Engineer: An arginine sits on a helix beside an exposed strand edge in our target, a STAS domain-containing protein from Nocardiaceae.

The target is: MPMSIATMDNAVRDDEAEFRLDTIVRSDGNNILRAFGELDMSTRAEFVHGLDRLAAVSSVVTIDLSEVSFVYSGVANAIVDATYTHPGKIVIHAPARSVRMVLDVLGAGDLFVDAPGS

The starting nanobody is: QVQLVESGGGLVQPGGSLRLSCAASGFTFSKAYMNWVRQPPGKGLEWVSGINSKGTSRTYADSVEGRFTIIRDNDKKMVYLQMTSLKTEDTAVYYCARENGGSDDSIGTDYTVEGQGTQVTVSS

In silico complex, binder last:
Amino acid sequence: MPMSIATMDNAVRDDEAEFRLDTIVRSDGNNILRAFGELDMSTRAEFVHGLDRLAAVSSVVTIDLSEVSFVYSGVANAIVDATYTHPGKIVIHAPARSVRMVLDVLGAGDLFVDAPGS
Amino acid sequence: QVQLVESGGGLVQPGGSLRLSCAASGFTFSKAYMNWVRQPPGKGLEWVSGINSKGTSRTYADSVEGRFTIIRDNDKKMVYLQMTSLKTEDTAVYYCARENGGSDDSIGTDYTVEGQGTQVTVSS
């Protein structure tokens, strides 16, 4: 079957802008929360809940925003608030300049990392 | 009564692909958080992946990240595990399991194995 992998993902990828969270649970407790789509007020609650729950069981959480197209200011503020709720636990991978600038303006600039899980 | 029926296992070479299926009945599937767990030869259960009731939050053990994908179809009451880039250490009996108590995080904290599982063997 020469097409098995592409066939499996096509329907899901047709909704590529849709919000999703993928979490990678690592044995060292340096876990990754990877978000997809837009982080806006309709997805804020699920995102914040996922972040808070993961941070509670993690040594470090990398918030991986590499697949995020937009972060609205209300969600960016919630990320910053989470860094104070979970001190020393949160780092951010945000390769898109527009996303990084919003977070930097709100005071998260010292938390950026170059790659998830590094 | 709850029934979970795993299928789709088999013998594959390293680097191969396989899709596991789990047919669910006896509970409200669309409200349940579901997991895949596995039991390697001579070892205990190892959590592999989880998915929330809507399918919008998916969790993975680091050992399978980027290679395995968990998917659900609430209309058909099915959960799947799409496996690619298989390694010999993926050899195990695979079970799907319902998360007890409705935990949102689905990170292997509380689940019950109900089915007989499906054997995956990755060997040259």

How do they meet?

Analyst: Every structure and outcome here is a computed prediction, with no experiment behind it. Binder residues T56, R58, Y60 and D62 form backbone hydrogen bonds along target L21, T23 and V25. Binder K54 and D104 reach the target helix that carries the arginine, R53.

Engineer: The first trial is K54R/S57F/R58H. K54 forms a salt bridge with target E46, S57 grazes L21 and E46, and R58 pairs with the strand beside target R20. What happens?

Analyst: It is predicted to impair binding severely. No reliable pose emerges, and the three mutations cannot be judged separately.

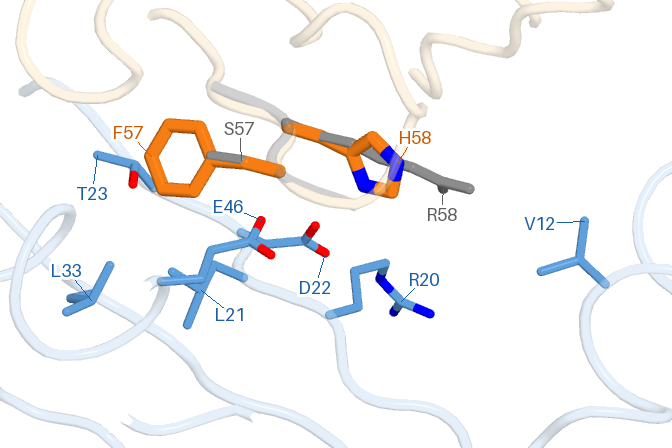
R58H and S57F on the earlier pose near target R20, D22 and E46, with old side chains gray, new ones orange and target residues blue. The close-ups each come from a single predicted structure, whose polar contacts are dashed; the description keeps to bonds found in a majority of the models.

Engineer: And T56Y/S103D? T56 hydrogen-bonds to target L21 and E46, while S103 has no stable contact.

Analyst: This pair is expected to enhance affinity and becomes the incumbent, the design that mutations now build on. Y56 keeps the backbone bond and lies against target F19 and E46, plausibly burying more surface. D103 stays free. Binder D105 gains a backbone bond to target R53, although K54 loses its salt bridge and I107 leaves target V25.

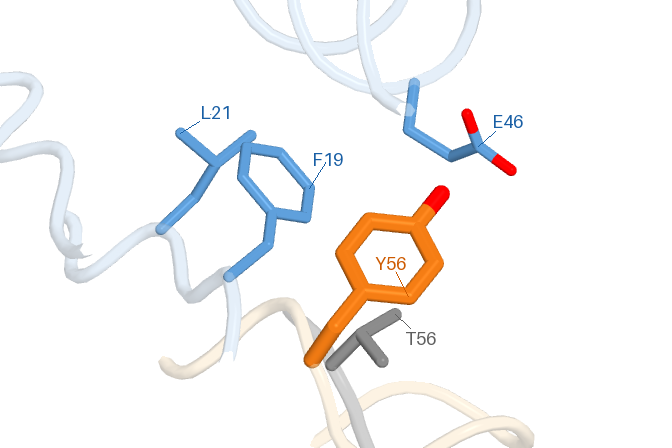
T56Y beside target F19, L21 and E46.

Engineer: What about Y56S/R58L, replacing the ring on target F19 and the arginine against R20?

Analyst: Affinity is expected to fall sharply, and no convincing complex forms. Either lost side chain could be responsible.

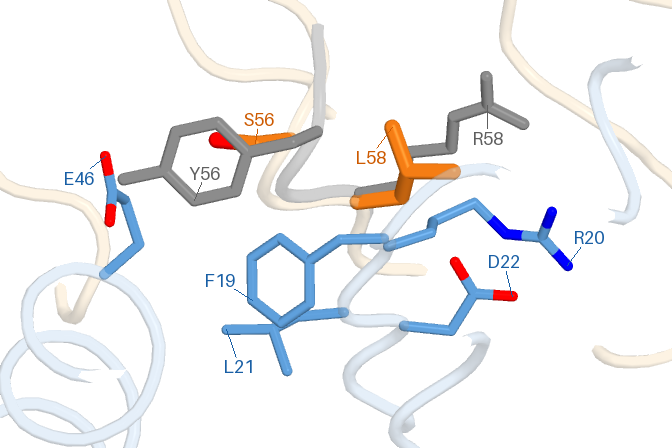
Y56S/R58L on the earlier pose, near target F19, R20 and D22.

Engineer: Next is D105F/I107L/T109E. D105 bonds to target H49 and R53, I107 brushes V57, and T109 has no steady partner.

Analyst: The trio is predicted to improve binding and is carried forward. F105 rests on target R53 and L54, L107 also meets L54, and E109 remains free. Binder D103 takes over the salt bridge to R53, so the loop may gain hydrophobic packing while keeping its charge pairing.

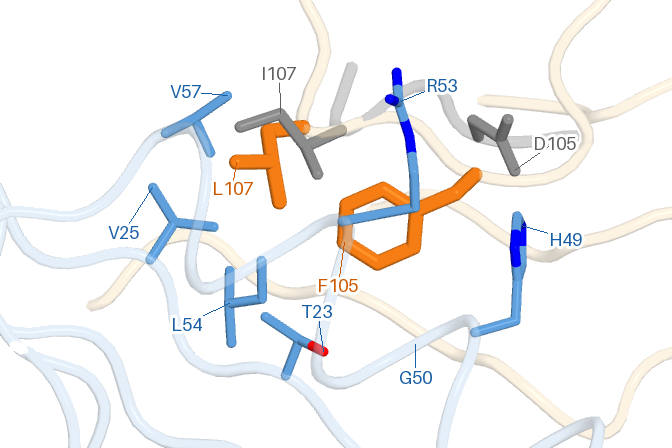
D105F and I107L near target R53, L54 and V57.

Engineer: How does A32S/G101S/S106P fare? None of those residues holds on to the target.

Analyst: Predicted binding is essentially unchanged, so the incumbent stays. The replacements make no stable contacts either, although binder F105 picks up target L33.

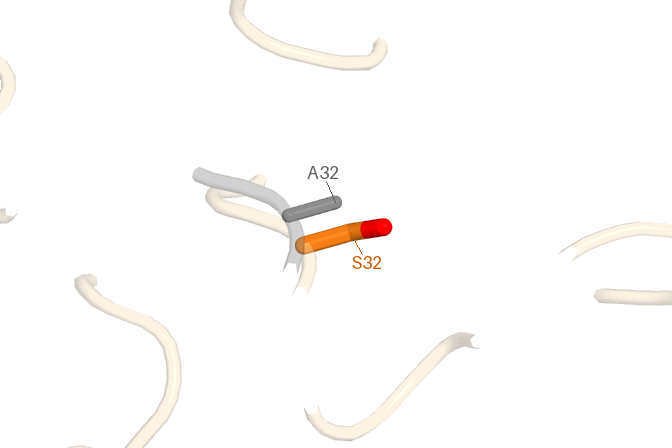
A32S, with no target residue close enough to draw.

Engineer: Y56T/F105D restores two starting residues, removing rings from target F19 and E46 and from R53 and L54. The result?

Analyst: It is expected to reduce affinity. T56 hydrogen-bonds to target E46 and binder K54 regains its bridge there, but D105 makes only a backbone bond to R53, and D103 loses its bridge. The restored polar contacts apparently fail to cover the losses.

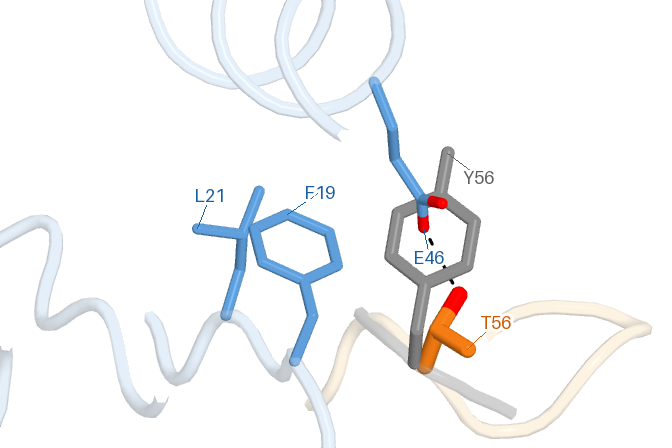
Y56T beside target F19, L21 and E46.

Engineer: And A32Y, where the alanine has no lasting contact?

Analyst: Expected affinity stays about level, and the mutation is not kept. Even tyrosine finds no partner, suggesting this position lies outside the interface.

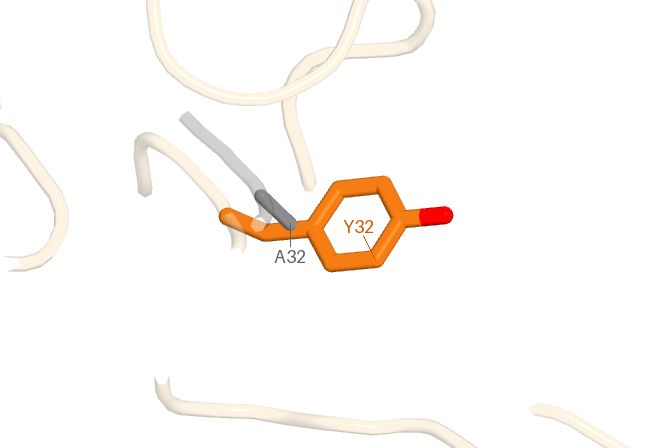
A32Y, with no target residue in drawing range.

Engineer: Consider Y56R/S57G. Y56 covers target F19 and E46, and S57 just reaches L21.

Analyst: The pair is predicted to impair binding, although R56 retains F19 and the backbone bond and adds a salt bridge to E46. Arginine may fit less well than a ring, or glycine may loosen the strand.

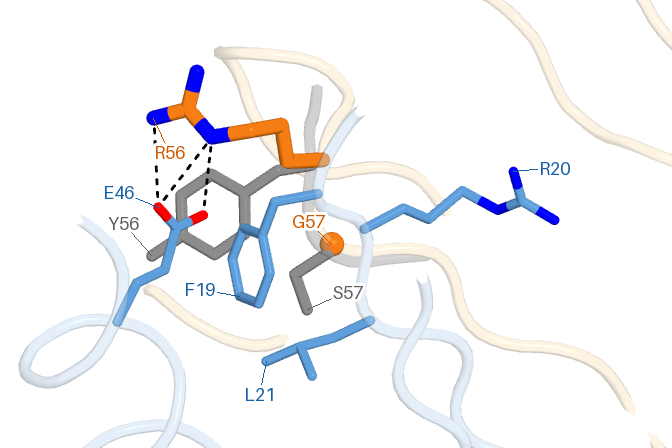
Y56R/S57G near target F19, L21 and E46.

Engineer: What does Y33A do? That tyrosine has no persistent target contact.

Analyst: On its own it is expected to enhance affinity, giving a new incumbent. A33 has no partner either, but binder D103 adds a backbone bond to target H49 and packing against R53, and E109 forms a salt bridge with R53. L107 loses its packing against target L54. Removing the bulky ring may let the long loop settle differently on the helix.

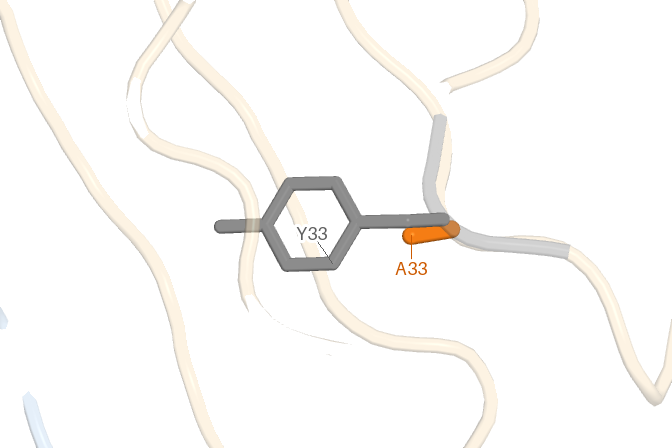
Y33A, with no target residue near enough to show.

Engineer: Now R58N/F105Q/L107Q. In this incumbent, R58 also forms a salt bridge with target D22, F105 lies on G50 and R53, and L107 skims the strand and helix.

Analyst: A large reduction in affinity is expected. With no dependable pose, the damage could lie at the strand, the helix or both.

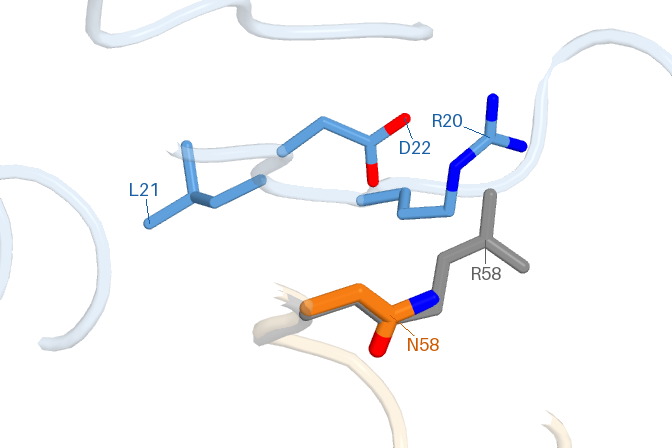
R58N on the earlier pose, near target R20, L21 and D22.

Engineer: What of Y56R/D103K? Y56 sits on target F19 and E46, and D103 engages H49 and R53.

Analyst: This is predicted to impair binding. R56 keeps those contacts and bridges to E46, while K103 only leans on R53. Putting a positive charge in place of that arginine's acidic partner probably costs something, but R56 may contribute too.

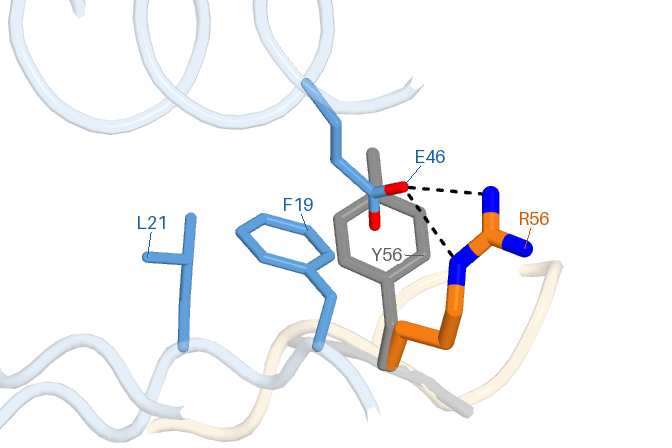
Y56R beside target F19, L21 and E46.

Engineer: Y56E/E109P changes the same tyrosine and the glutamate paired with target R53. What follows?

Analyst: Reduced affinity is expected. E56 still touches target F19 but brings a like charge close to E46, and P109 loses the salt bridge. Both changes look electrostatically unfavorable.

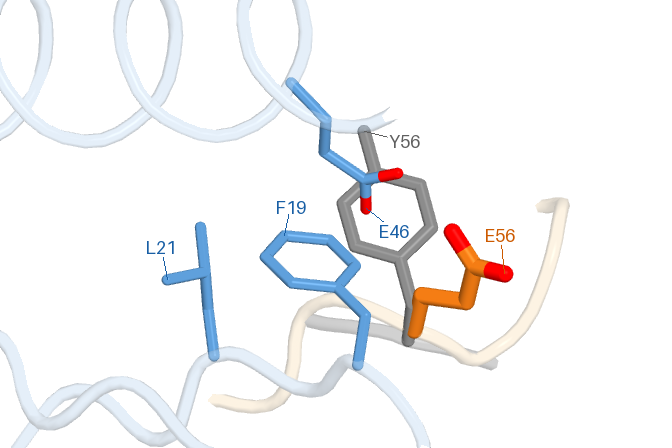
Y56E beside target F19, L21 and E46.

Engineer: And F105L, at the ring lying on target G50 and R53?

Analyst: Predicted binding holds about steady, and F105 stays. Leucine still rests against R53, so an aromatic ring seems unnecessary here.

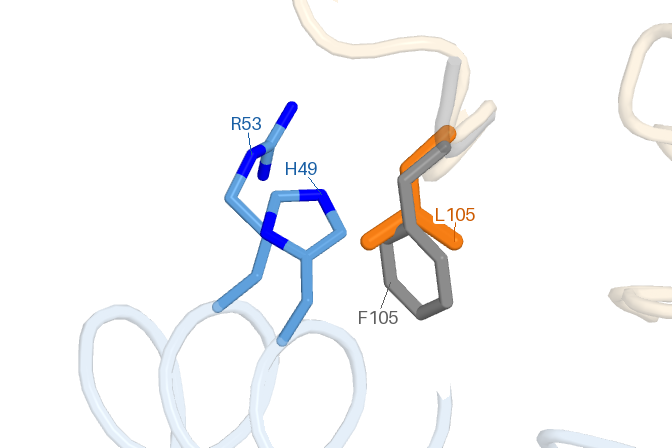
F105L near target H49 and R53, with the old binder laid onto the new pose.

Engineer: What about R58M alone? R58 bonds to the backbone of target L21 and T23, lies against R20 and pairs with D22.

Analyst: It is predicted to impair binding drastically, leaving no trustworthy pose. Methionine offers length without charge, suggesting that the guanidinium group matters despite the nearby positive R20.

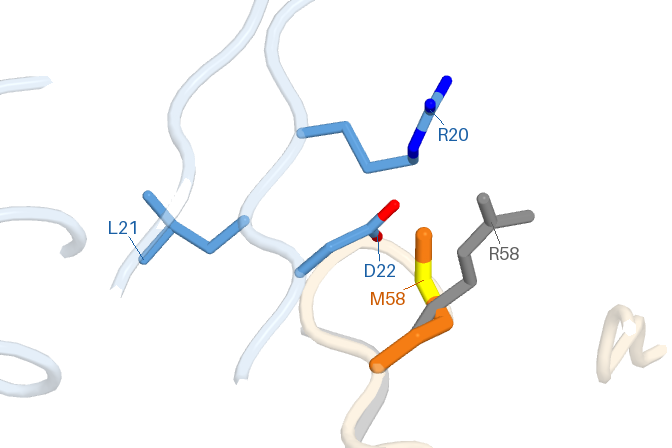
R58M on the earlier pose, near target R20, L21 and D22.

Engineer: R58D puts an acid among those same partners. How does that go?

Analyst: Expected affinity again drops steeply, with no settled pose. Aspartate could in principle attract target R20, but it is short and may be repelled by D22.

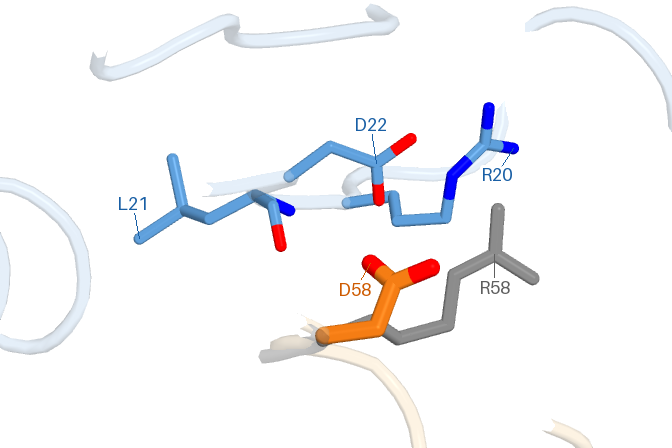
R58D on the earlier pose, near target R20, L21 and D22.

Engineer: Take Y56R/S57T, with Y56 on target F19 and E46 and S57 grazing L21.

Analyst: It is expected to reduce affinity greatly. The nanobody docks differently, with R56 at target E38 and F70 and T57 unengaged. The other R56 variants keep their strand pairing, so threonine, or the combination, may cause the shift.

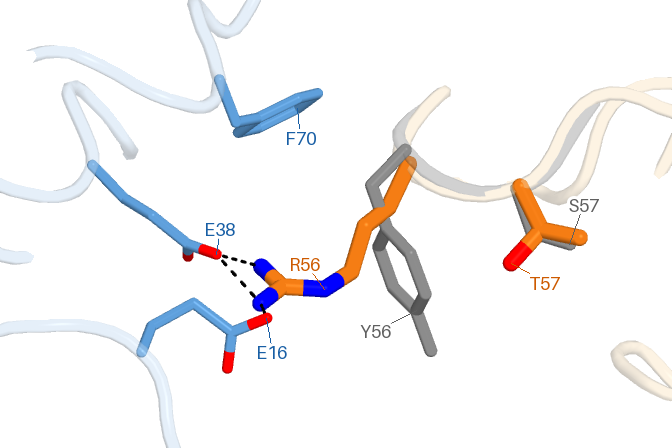
Y56R/S57T near target E16, E38 and F70, with the old binder laid onto the new pose.

Engineer: And S57Y, starting from that light touch on target L21?

Analyst: Predicted affinity is much the same, so serine remains. Y57 contacts target L21, E46, H49 and G50 and hydrogen-bonds to the E46 backbone, while binder D103 loses its backbone bond to H49. The gains and the loss may cancel.

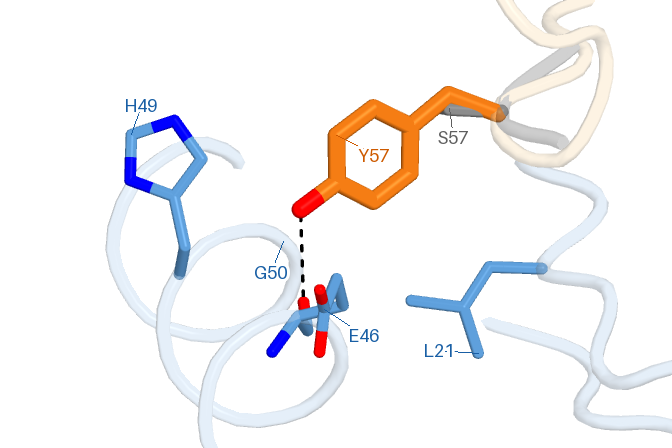
S57Y among target L21, E46, H49 and G50.

Engineer: What happens with T59N, where threonine rests against target T23?

Analyst: The mutation is predicted to impair binding heavily. The pose changes, with N59 against target F70 and Y72 and bonded to the backbone of V71 and S73. Threonine's branched side chain may help maintain the original strand pairing.

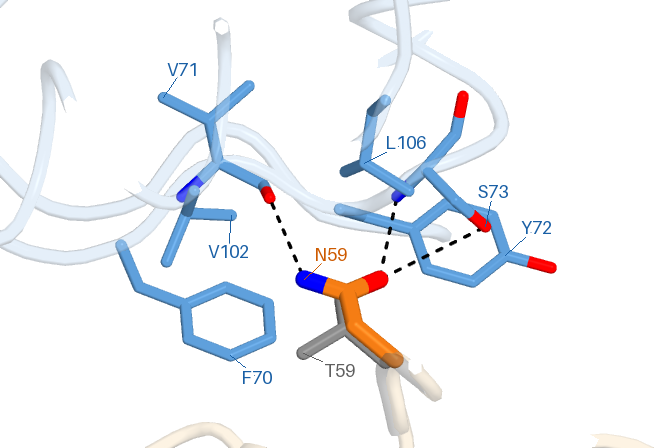
T59N near target F70, V71, Y72 and S73, with the old binder laid onto the new pose.

Engineer: Which design comes out best overall?

Analyst: The one carrying Y33A/T56Y/S103D/D105F/I107L/T109E, which is predicted to improve binding greatly over the start.

Its sequence is: QVQLVESGGGLVQPGGSLRLSCAASGFTFSKAAMNWVRQPPGKGLEWVSGINSKGYSRTYADSVEGRFTIIRDNDKKMVYLQMTSLKTEDTAVYYCARENGGDDFSLGEDYTVEGQGTQVTVSS

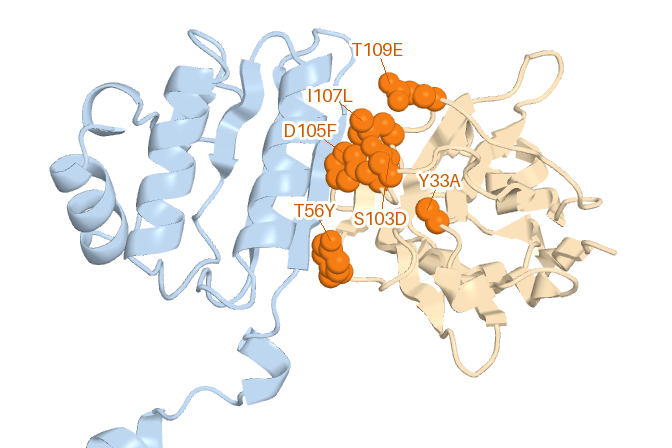
The final complex, with the target pale blue, the binder pale orange and side chains that differ from the start as orange spheres.

Engineer: So what does this target want from a binder?

Analyst: The predictions favor backbone pairing from binder positions 56, 58, 60 and 62 to target L21, T23 and V25, supported by binder W47 on target V25 and binder E65 bridging to target R34. Single mutations make the clearest case for keeping R58 and T59. Tyrosine looks preferable at 56, over target F19 and E46, though it is never changed alone.

At the helix, they favor surrounding target R53 with acids at binder 103 and 109 and phenylalanine or leucine at 105, helped indirectly by alanine at 33. Extra bulk at binder 32 or 57 brings no predicted gain. They argue against replacing R58 or T59, making position 56 small or charged, or removing the acids that pair with target R53.